# Shaping a minibinder against a bacterial dTTP/UTP pyrophosphatase

The surface this binder covered on a bacterial dTTP/UTP pyrophosphatase was made of a helix, the loop leading into it and neighboring beta strands. Aromatic and aliphatic side chains offered places to pack, while lysines, glutamates and asparagines offered charged and polar partners. The binder was a 64-residue miniprotein that met this surface mainly through its second helix and the loops on either side.

Target sequence: MKIILASESKRRKDLLEKINLKFDVVNSLFDENSININHKNPEKYCSYLAFKKAEKISEKYQGCLVIGSDTIVYHKNKIIGKPKNKEDAIKQLTILSNSQHIVYTAVHIINKNLKINECFIDSTYVTFNKLNNKDIEYYIDNYQPYDKAGSYGIQDWSSVFVKKIDGCFYNVVGFPLPKFYKLLHKILLKNN

Starting binder sequence: MEQEISERLYELLEQVAEANPDGSEWYIAVSAKYDLLFEFDEDLDEDLVDALLEPVAAQFFAER

A model of the two together, with the target as the first chain:
Amino acid sequence: MKIILASESKRRKDLLEKINLKFDVVNSLFDENSININHKNPEKYCSYLAFKKAEKISEKYQGCLVIGSDTIVYHKNKIIGKPKNKEDAIKQLTILSNSQHIVYTAVHIINKNLKINECFIDSTYVTFNKLNNKDIEYYIDNYQPYDKAGSYGIQDWSSVFVKKIDGCFYNVVGFPLPKFYKLLHKILLKNN
Amino acid sequence: MEQEISERLYELLEQVAEANPDGSEWYIAVSAKYDLLFEFDEDLDEDLVDALLEPVAAQFFAER
Repeated sequence: MKIILASESKRRKDLLEKINLKFDVVNSLFDENSININHKNPEKYCSYLAFKKAEKISEKYQGCLVIGSDTIVYHKNKIIGKPKNKEDAIKQLTILSNSQHIVYTAVHIINKNLKINECFIDSTYVTFNKLNNKDIEYYIDNYQPYDKAGSYGIQDWSSVFVKKIDGCFYNVVGFPLPKFYKLLHKILLKNN
Repeated sequence: MEQEISERLYELLEQVAEANPDGSEWYIAVSAKYDLLFEFDEDLDEDLVDALLEPVAAQFFAER
């Protein structure tokens, strides 16, 4: 069964390659900005985006196992999106400083011909140290985290911001490999 | 609540089918399900929604 990752994320591609998965990458072409980020329920928002990314591609590639995914940062009852500019990135990191936030990643797996429709969400608590302004500006200027919710990517220099992680590290990177691997093998066993 | 969900599912099936004239019956039903789950404030039980969707979708597609 051919596997497609419906994502533009290099991080997700690299993560799936770590477990030796054979797959093709296709752009989901879903505009995430079409959905209101101020949703009251972060899990519903994340799960819906993961579904929307996979659904269009699954209709086009009906015999393939299509994977959609979305990752969000949730802090003090707000979903934190990608920063608009440097000033916004400074504000986001300042808000996350010396506090705990949740990273959610939803994964949706669809095969139209086999009528496969499986989904899950994973959550990881990330606690930051108190951040000083010099480190915040250094990080933003040198790593340009504008494509990342919460203005950080845990695999880069921002690792020094992190005091503790409670949950899956790979979920914070952008794809919860352990839960995904178990679900994928269950799907493949049941359908082969 | 079940009647409210069933009536809304029928409306969503109409909306999804209109927007996707070449969409399969399964695709239209799955899309309507997730649109419903997203718009409701309550955390609806997906097994309940699936159970309600089955007869509603069967009626919707039989009329077409």

At the start, binder Trp26 lay against the target's strands, and binder Val30 and Tyr34 rested on target Phe51. Farther along, binder Phe38 sat between the target's loop and helix, and the following binder loop gathered around target Lys44.

All structures here were computed, and every effect on binding comes from a calculation, not an experiment.

## 1. Tyr34Leu

Tyr34Leu, in the binder's second helix, gave a poorer predicted binder than the starting design. The tyrosine had packed against target Phe51 and His108 and hydrogen-bonded to Asn117. Leucine cannot make that bond, which may explain the loss, though the variant could not be placed reliably on the target. The starting design was retained.

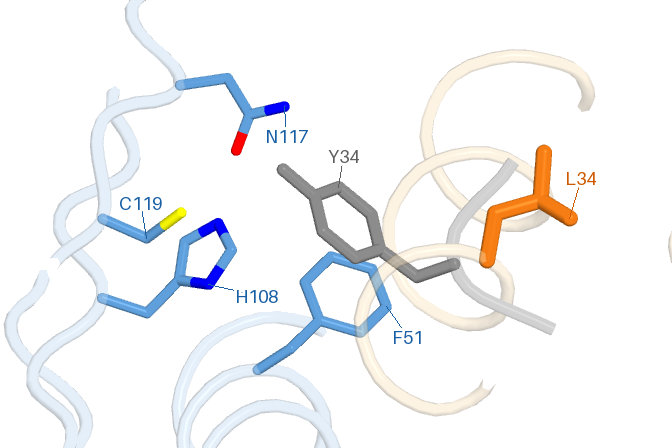
Tyr34Leu laid onto the earlier design's pose, with the old side chain in gray, the new one in orange and target Phe51, His108, Asn117 and Cys119 in blue. Here and below, any dashes link polar atoms that lie close in one sampled model; the text goes by what most predictions agree on, which may be fewer bonds.

## 2. Tyr34Glu

At the same position, Tyr34Glu was favored by the calculation and became the best design so far. Glutamate preserved both the packing against target Phe51 and His108 and the hydrogen bond to Asn117, so a ring appeared unnecessary here. Elsewhere, binder Tyr27 gained a hydrogen bond to target Glu55, while binder Asp43 lost its salt bridge to target Lys44.

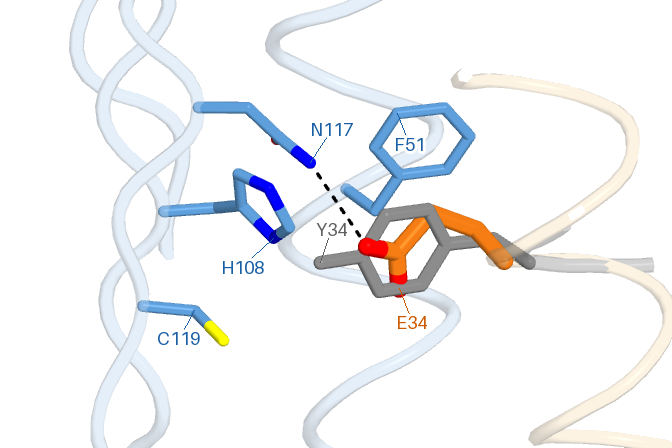
Tyr34Glu beside target Phe51, His108, Asn117 and Cys119.

## 3. Trp26Phe/Asp35Ala

Trp26Phe/Asp35Ala, both in the second helix, was expected to enhance affinity and was carried forward. The smaller ring at position 26 still lay against target Ile110, Lys112 and Lys115, but no longer reached Ile116 or Asn117. Alanine gave up the aspartate's hydrogen bond to target Tyr48 and only grazed that residue.

Binder Glu34 now packed against target Tyr48, and binder Ser24 against target Lys112, although binder Tyr27 lost its new hydrogen bond. Smaller side chains may have let their neighbors settle closer, but neither change could be credited alone.

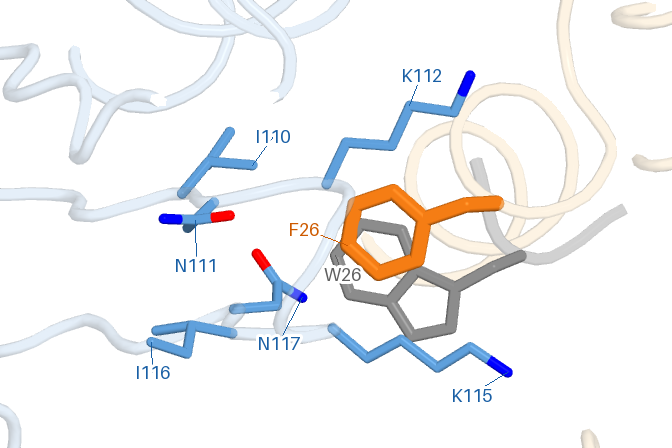
Trp26Phe with target Ile110, Lys112, Lys115, Ile116 and Asn117.

## 4. Glu34His/Phe38Leu

The calculation strongly disfavored Glu34His/Phe38Leu, and neither change was kept. Binder Glu34 had bonded to target Asn117, while binder Phe38, one helical turn away, had contacted target Ile35, His39, Lys44 and Tyr48. Altering two well-connected positions probably disturbed the fit, but there was no dependable model of the complex to show how.

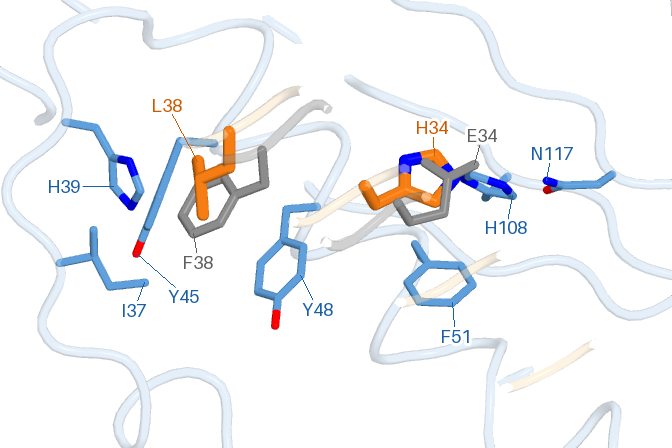
Glu34His/Phe38Leu among target Ile37, His39, Tyr45, Tyr48, Phe51, His108 and Asn117.

## 5. Asn20Glu/Phe40Trp

Two loop changes, Asn20Glu/Phe40Trp, produced a better predicted binder, which took over as the best design so far. Binder Asn20 had lacked a consistent partner, whereas the longer, negatively charged glutamate formed a salt bridge with target Lys56. Tryptophan at position 40 kept the same backbone hydrogen bond to target Lys44 as phenylalanine.

Binder Phe38 also picked up target Tyr45, and binder Asp43 recovered its salt bridge to target Lys44. Better charge pairing was a plausible source of the gain, though the two changes were not tested separately.

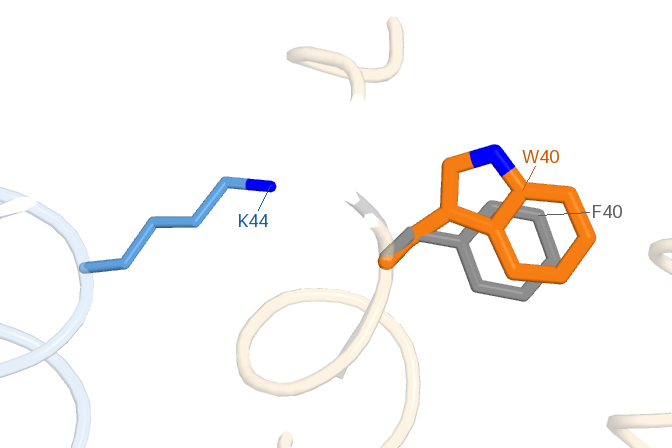
Phe40Trp next to target Lys44.

## 6. Asp43Glu

Asp43Glu left predicted affinity about where it was, so aspartate stayed in this binder loop. The longer glutamate made only glancing contact with target Lys44, where aspartate had formed a salt bridge. That bridge therefore seemed to contribute little, as is often true of charge pairs exposed to water.

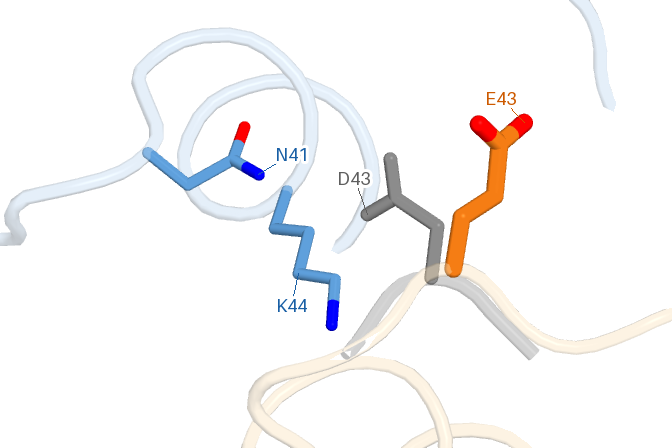
Asp43Glu near target Asn41 and Lys44.

## 7. Phe38Val

Phe38Val was expected to reduce affinity sharply and was dropped. The phenylalanine had been nestled among target Ile35, His39, Lys44, Tyr45 and Tyr48. Valine is short and branches close to the backbone, so it probably could not fill that space, and it is also less suited to a helix. Its actual contacts were uncertain because the binder could not be positioned with confidence.

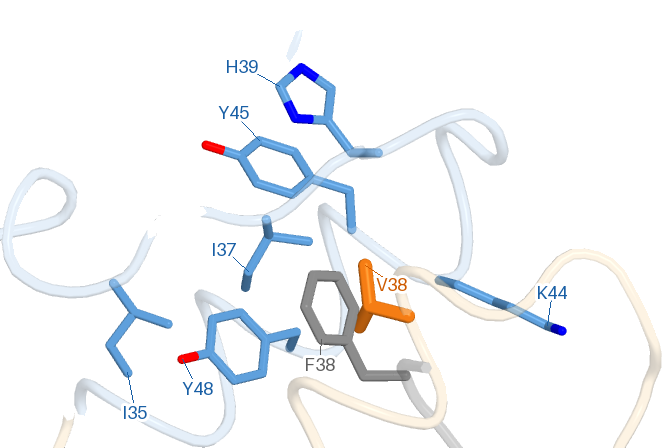
Phe38Val with target Ile35, Ile37, His39, Lys44, Tyr45 and Tyr48.

## 8. Asp22Tyr

The calculation was essentially indifferent to Asp22Tyr, and the best design so far stood. In the loop before the binder's second helix, both aspartate and tyrosine merely brushed target Glu59. With so little contact, exchanging a charge for a ring apparently had little to act on.

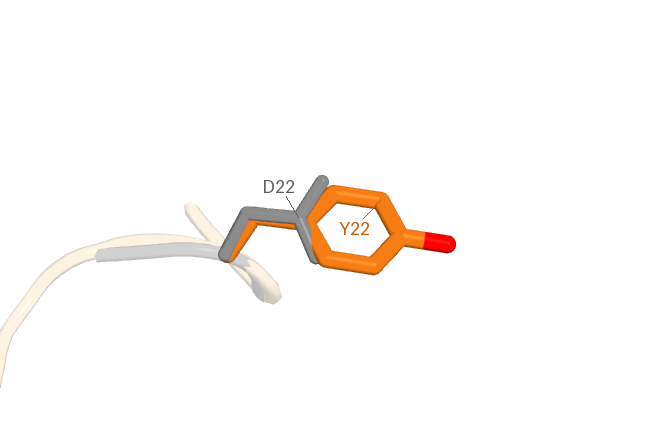
Asp22Tyr, with no target residue close enough to be drawn.

## 9. Phe26Asp/Val30Arg

Phe26Asp/Val30Arg made a much poorer predicted binder and was set aside. Binder Phe26 had rested on target Ile110, Lys112 and Lys115, and binder Val30 on target Phe51 and Asn117. The variant had no trustworthy placement, but putting charges at two nonpolar packing sites was a likely problem. Nearby lysines do not always call for an acid, since their long carbon chains can also support a ring.

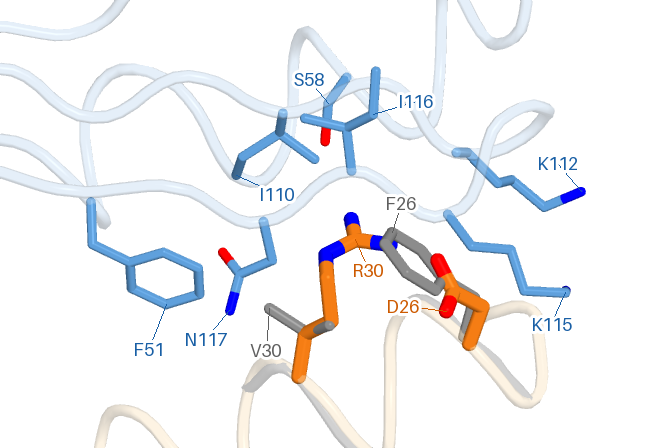
Phe26Asp/Val30Arg laid onto the earlier design's pose, with target Phe51, Ser58, Ile110, Lys112, Lys115, Ile116 and Asn117.

## 10. Leu37Glu

Leu37Glu, late in the second helix, was disfavored by the calculation, so leucine remained. Both versions made a backbone hydrogen bond to target Lys44, and the contacts did not explain the difference. Adding a negative charge near that lysine brought no new salt bridge.

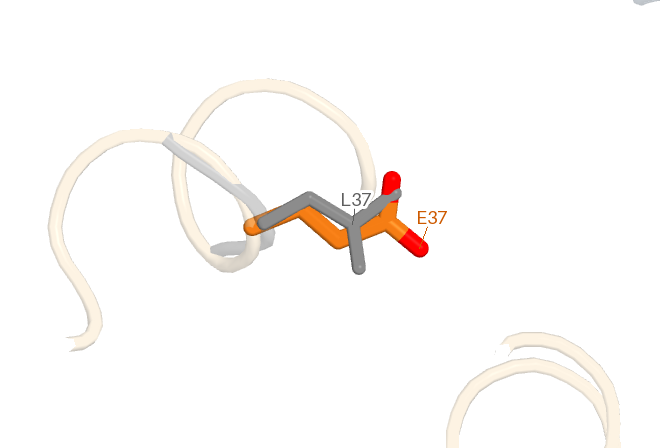
Leu37Glu, with no target residue near enough to be shown.

## 11. Phe26Tyr/Tyr27His

A large drop in affinity was expected from Phe26Tyr/Tyr27His, and the pair was not adopted. Tyrosine at position 26 hydrogen-bonded to the backbone of target Lys115 but lost the packing against Ile110. Histidine at position 27 stayed against target Glu55 and Glu59 and added hydrogen bonds to Glu59 and Lys112.

Meanwhile, binder Ser24 lost its bonds to target Glu59, and binder Glu20 left target Lys56 and lay near the like-charged target Glu55. The new hydrogen bonds apparently did not make up for the lost packing and disrupted polar network.

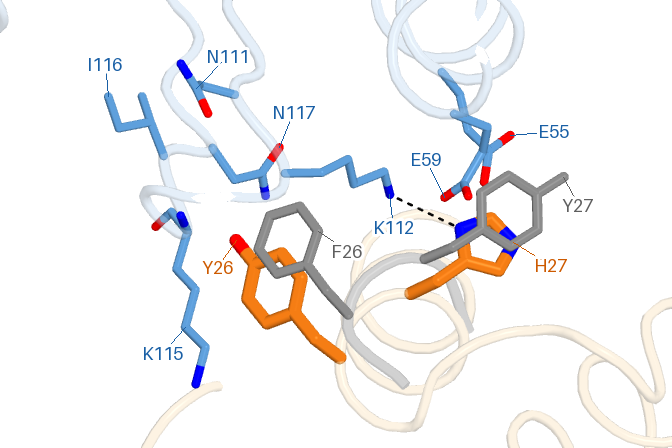
Phe26Tyr/Tyr27His beside target Glu55, Glu59, Asn111, Lys112, Lys115, Ile116 and Asn117.

## 12. Phe38Leu

On its own, Phe38Leu was strongly disfavored by the calculation, and phenylalanine was kept. Leucine still contacted target His39, Lys44 and Tyr48 but missed Ile35 and Tyr45. The distant salt bridge from binder Glu20 to target Lys56 also disappeared. Together with the valine result, this suggested that being hydrophobic was not enough and that the site needed the reach and flat face of a ring.

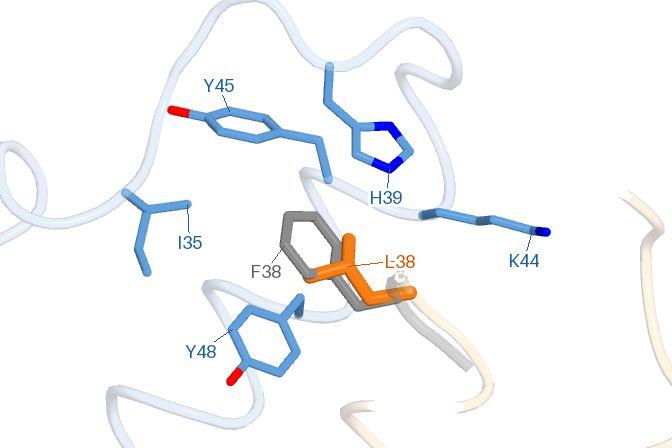
Phe38Leu among target Ile35, His39, Lys44, Tyr45 and Tyr48.

## 13. Gly23Ala/Ala35Phe

Gly23Ala/Ala35Phe was a better predicted binder and became the best design so far. In the second helix, phenylalanine packed against target Tyr48, which alanine had scarcely reached. At loop position 23, alanine only skimmed target Glu59, as glycine had. The added aromatic contact was the more visible explanation, but alanine could also have stiffened the loop, and their contributions were not separated.

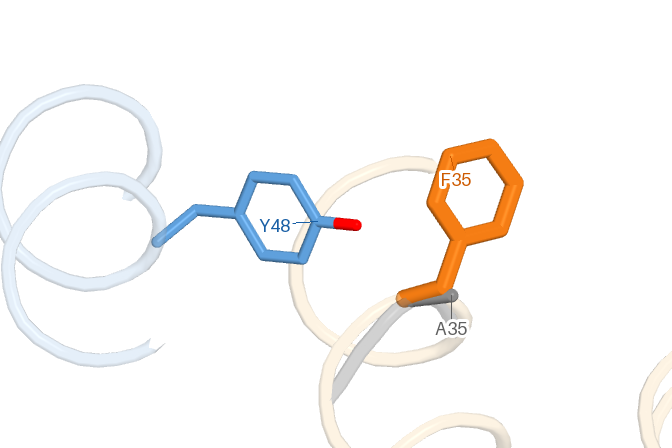
Ala35Phe alongside target Tyr48.

## 14. Lys33Thr

Lys33Thr was expected to reduce affinity greatly and was discarded. The binder's lysine had made only marginal contact with target Asn117, and the variant yielded no reliable complex, so contacts did not account for the size of the effect. One possibility was that threonine, a poorer helix former, unsettled the second helix.

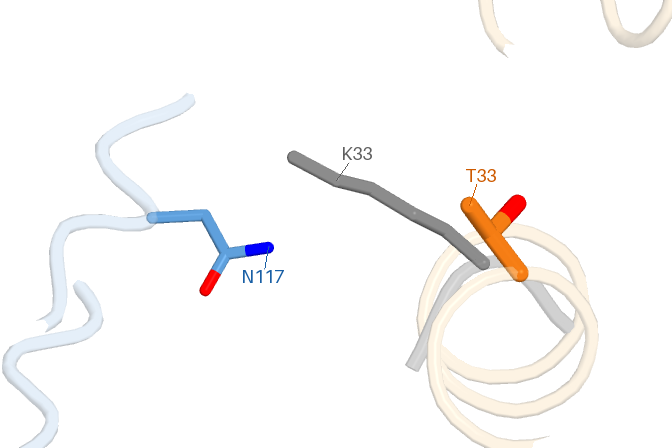
Lys33Thr near target Asn117.

## 15. Val30Gln/Glu34Val

With Val30Gln/Glu34Val, the design became a far poorer predicted binder, and both changes were rejected. Binder Val30 and Glu34 had shared target Phe51, with the glutamate also bonding to target Asn117. The pair put a polar group at a nonpolar contact and removed a hydrogen-bonding group one turn away. Either could have hurt, and the modelled arrangement was too uncertain to say more.

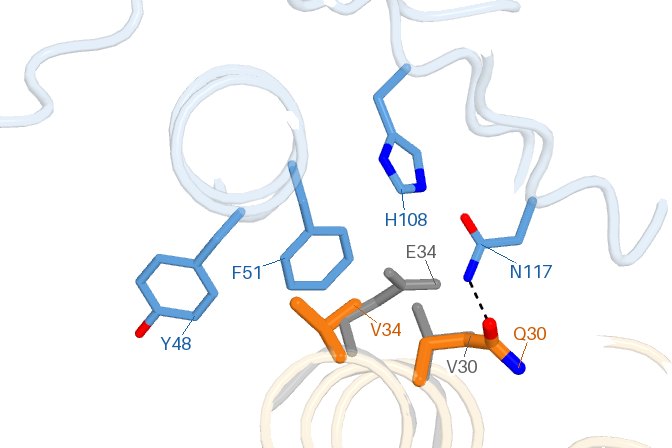
Val30Gln/Glu34Val with target Tyr48, Phe51, His108 and Asn117.

## 16. Glu20Asp/Phe26Tyr

Glu20Asp/Phe26Tyr was heavily disfavored by the calculation, leaving the best design so far unchanged. Aspartate, one carbon shorter than glutamate, lost the salt bridge to target Lys56. Tyrosine again gave up target Ile110, this time bonding to the backbone of target Ile116. Binder Tyr27, Val30 and Phe38 also lost some packing. Both designs containing Tyr26 hinted that its hydroxyl drew the ring away from Ile110, although neither isolated that change.

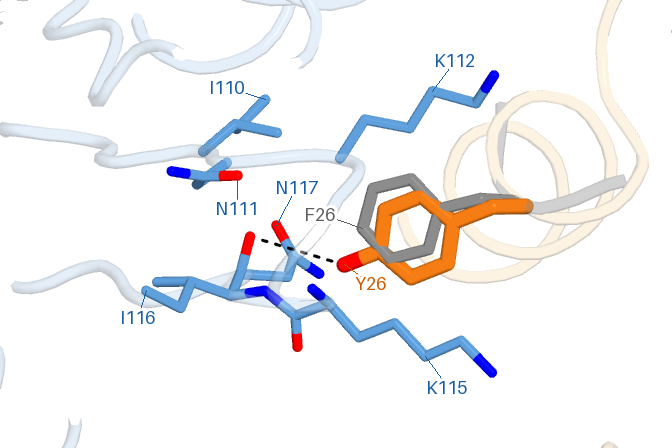
Phe26Tyr beside target Ile110, Asn111, Lys112, Lys115, Ile116 and Asn117.

## What this target wants from a binder

Design 13 was the best overall and a far better predicted binder than the start, from which it differed by Asn20Glu/Gly23Ala/Trp26Phe/Tyr34Glu/Asp35Phe/Phe40Trp.

Final binder sequence: MEQEISERLYELLEQVAEAEPDASEFYIAVSAKEFLLFEWDEDLDEDLVDALLEPVAAQFFAER

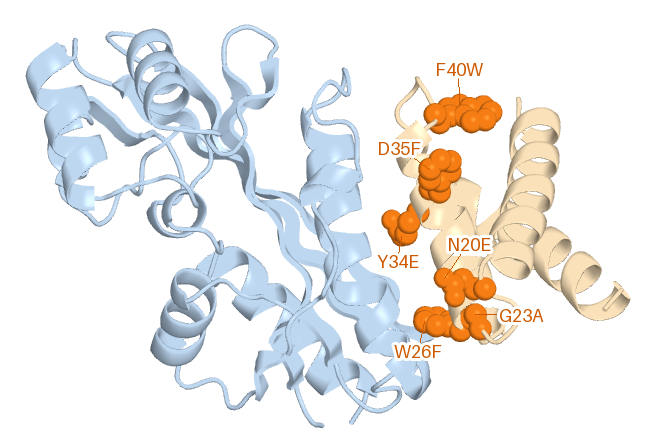
The whole final complex, with the target in pale blue, the binder in pale orange and side chains that differ from the start as orange spheres.

The predictions favored a helix with a largely nonpolar face. The clearest preference was for phenylalanine at binder position 38, between the target's loop and its Tyr45 and Tyr48. Paired changes also supported binder Phe26 against target Ile110, binder Val30 against target Phe51 and binder Phe35 against target Tyr48. Within that face, position 34 did best with glutamate, which could both pack and hydrogen-bond to target Asn117.

Around this core, the favored design had a glutamate at position 20 long enough to reach target Lys56. Binder Ser24, Tyr27 and Ser31 engaged target Glu55 and Glu59, and the binder's backbone at positions 37, 40 and 42 held target Lys44. Binder positions 22 and 43 tolerated the replacements tried.

The predictions argued against smaller aliphatic residues at binder position 38, leucine at 34, threonine at 33 and glutamate at 37. With less certainty, since these came in pairs, they also argued against tyrosine or aspartate at 26, polar or charged residues at 30 and a shorter acid at 20.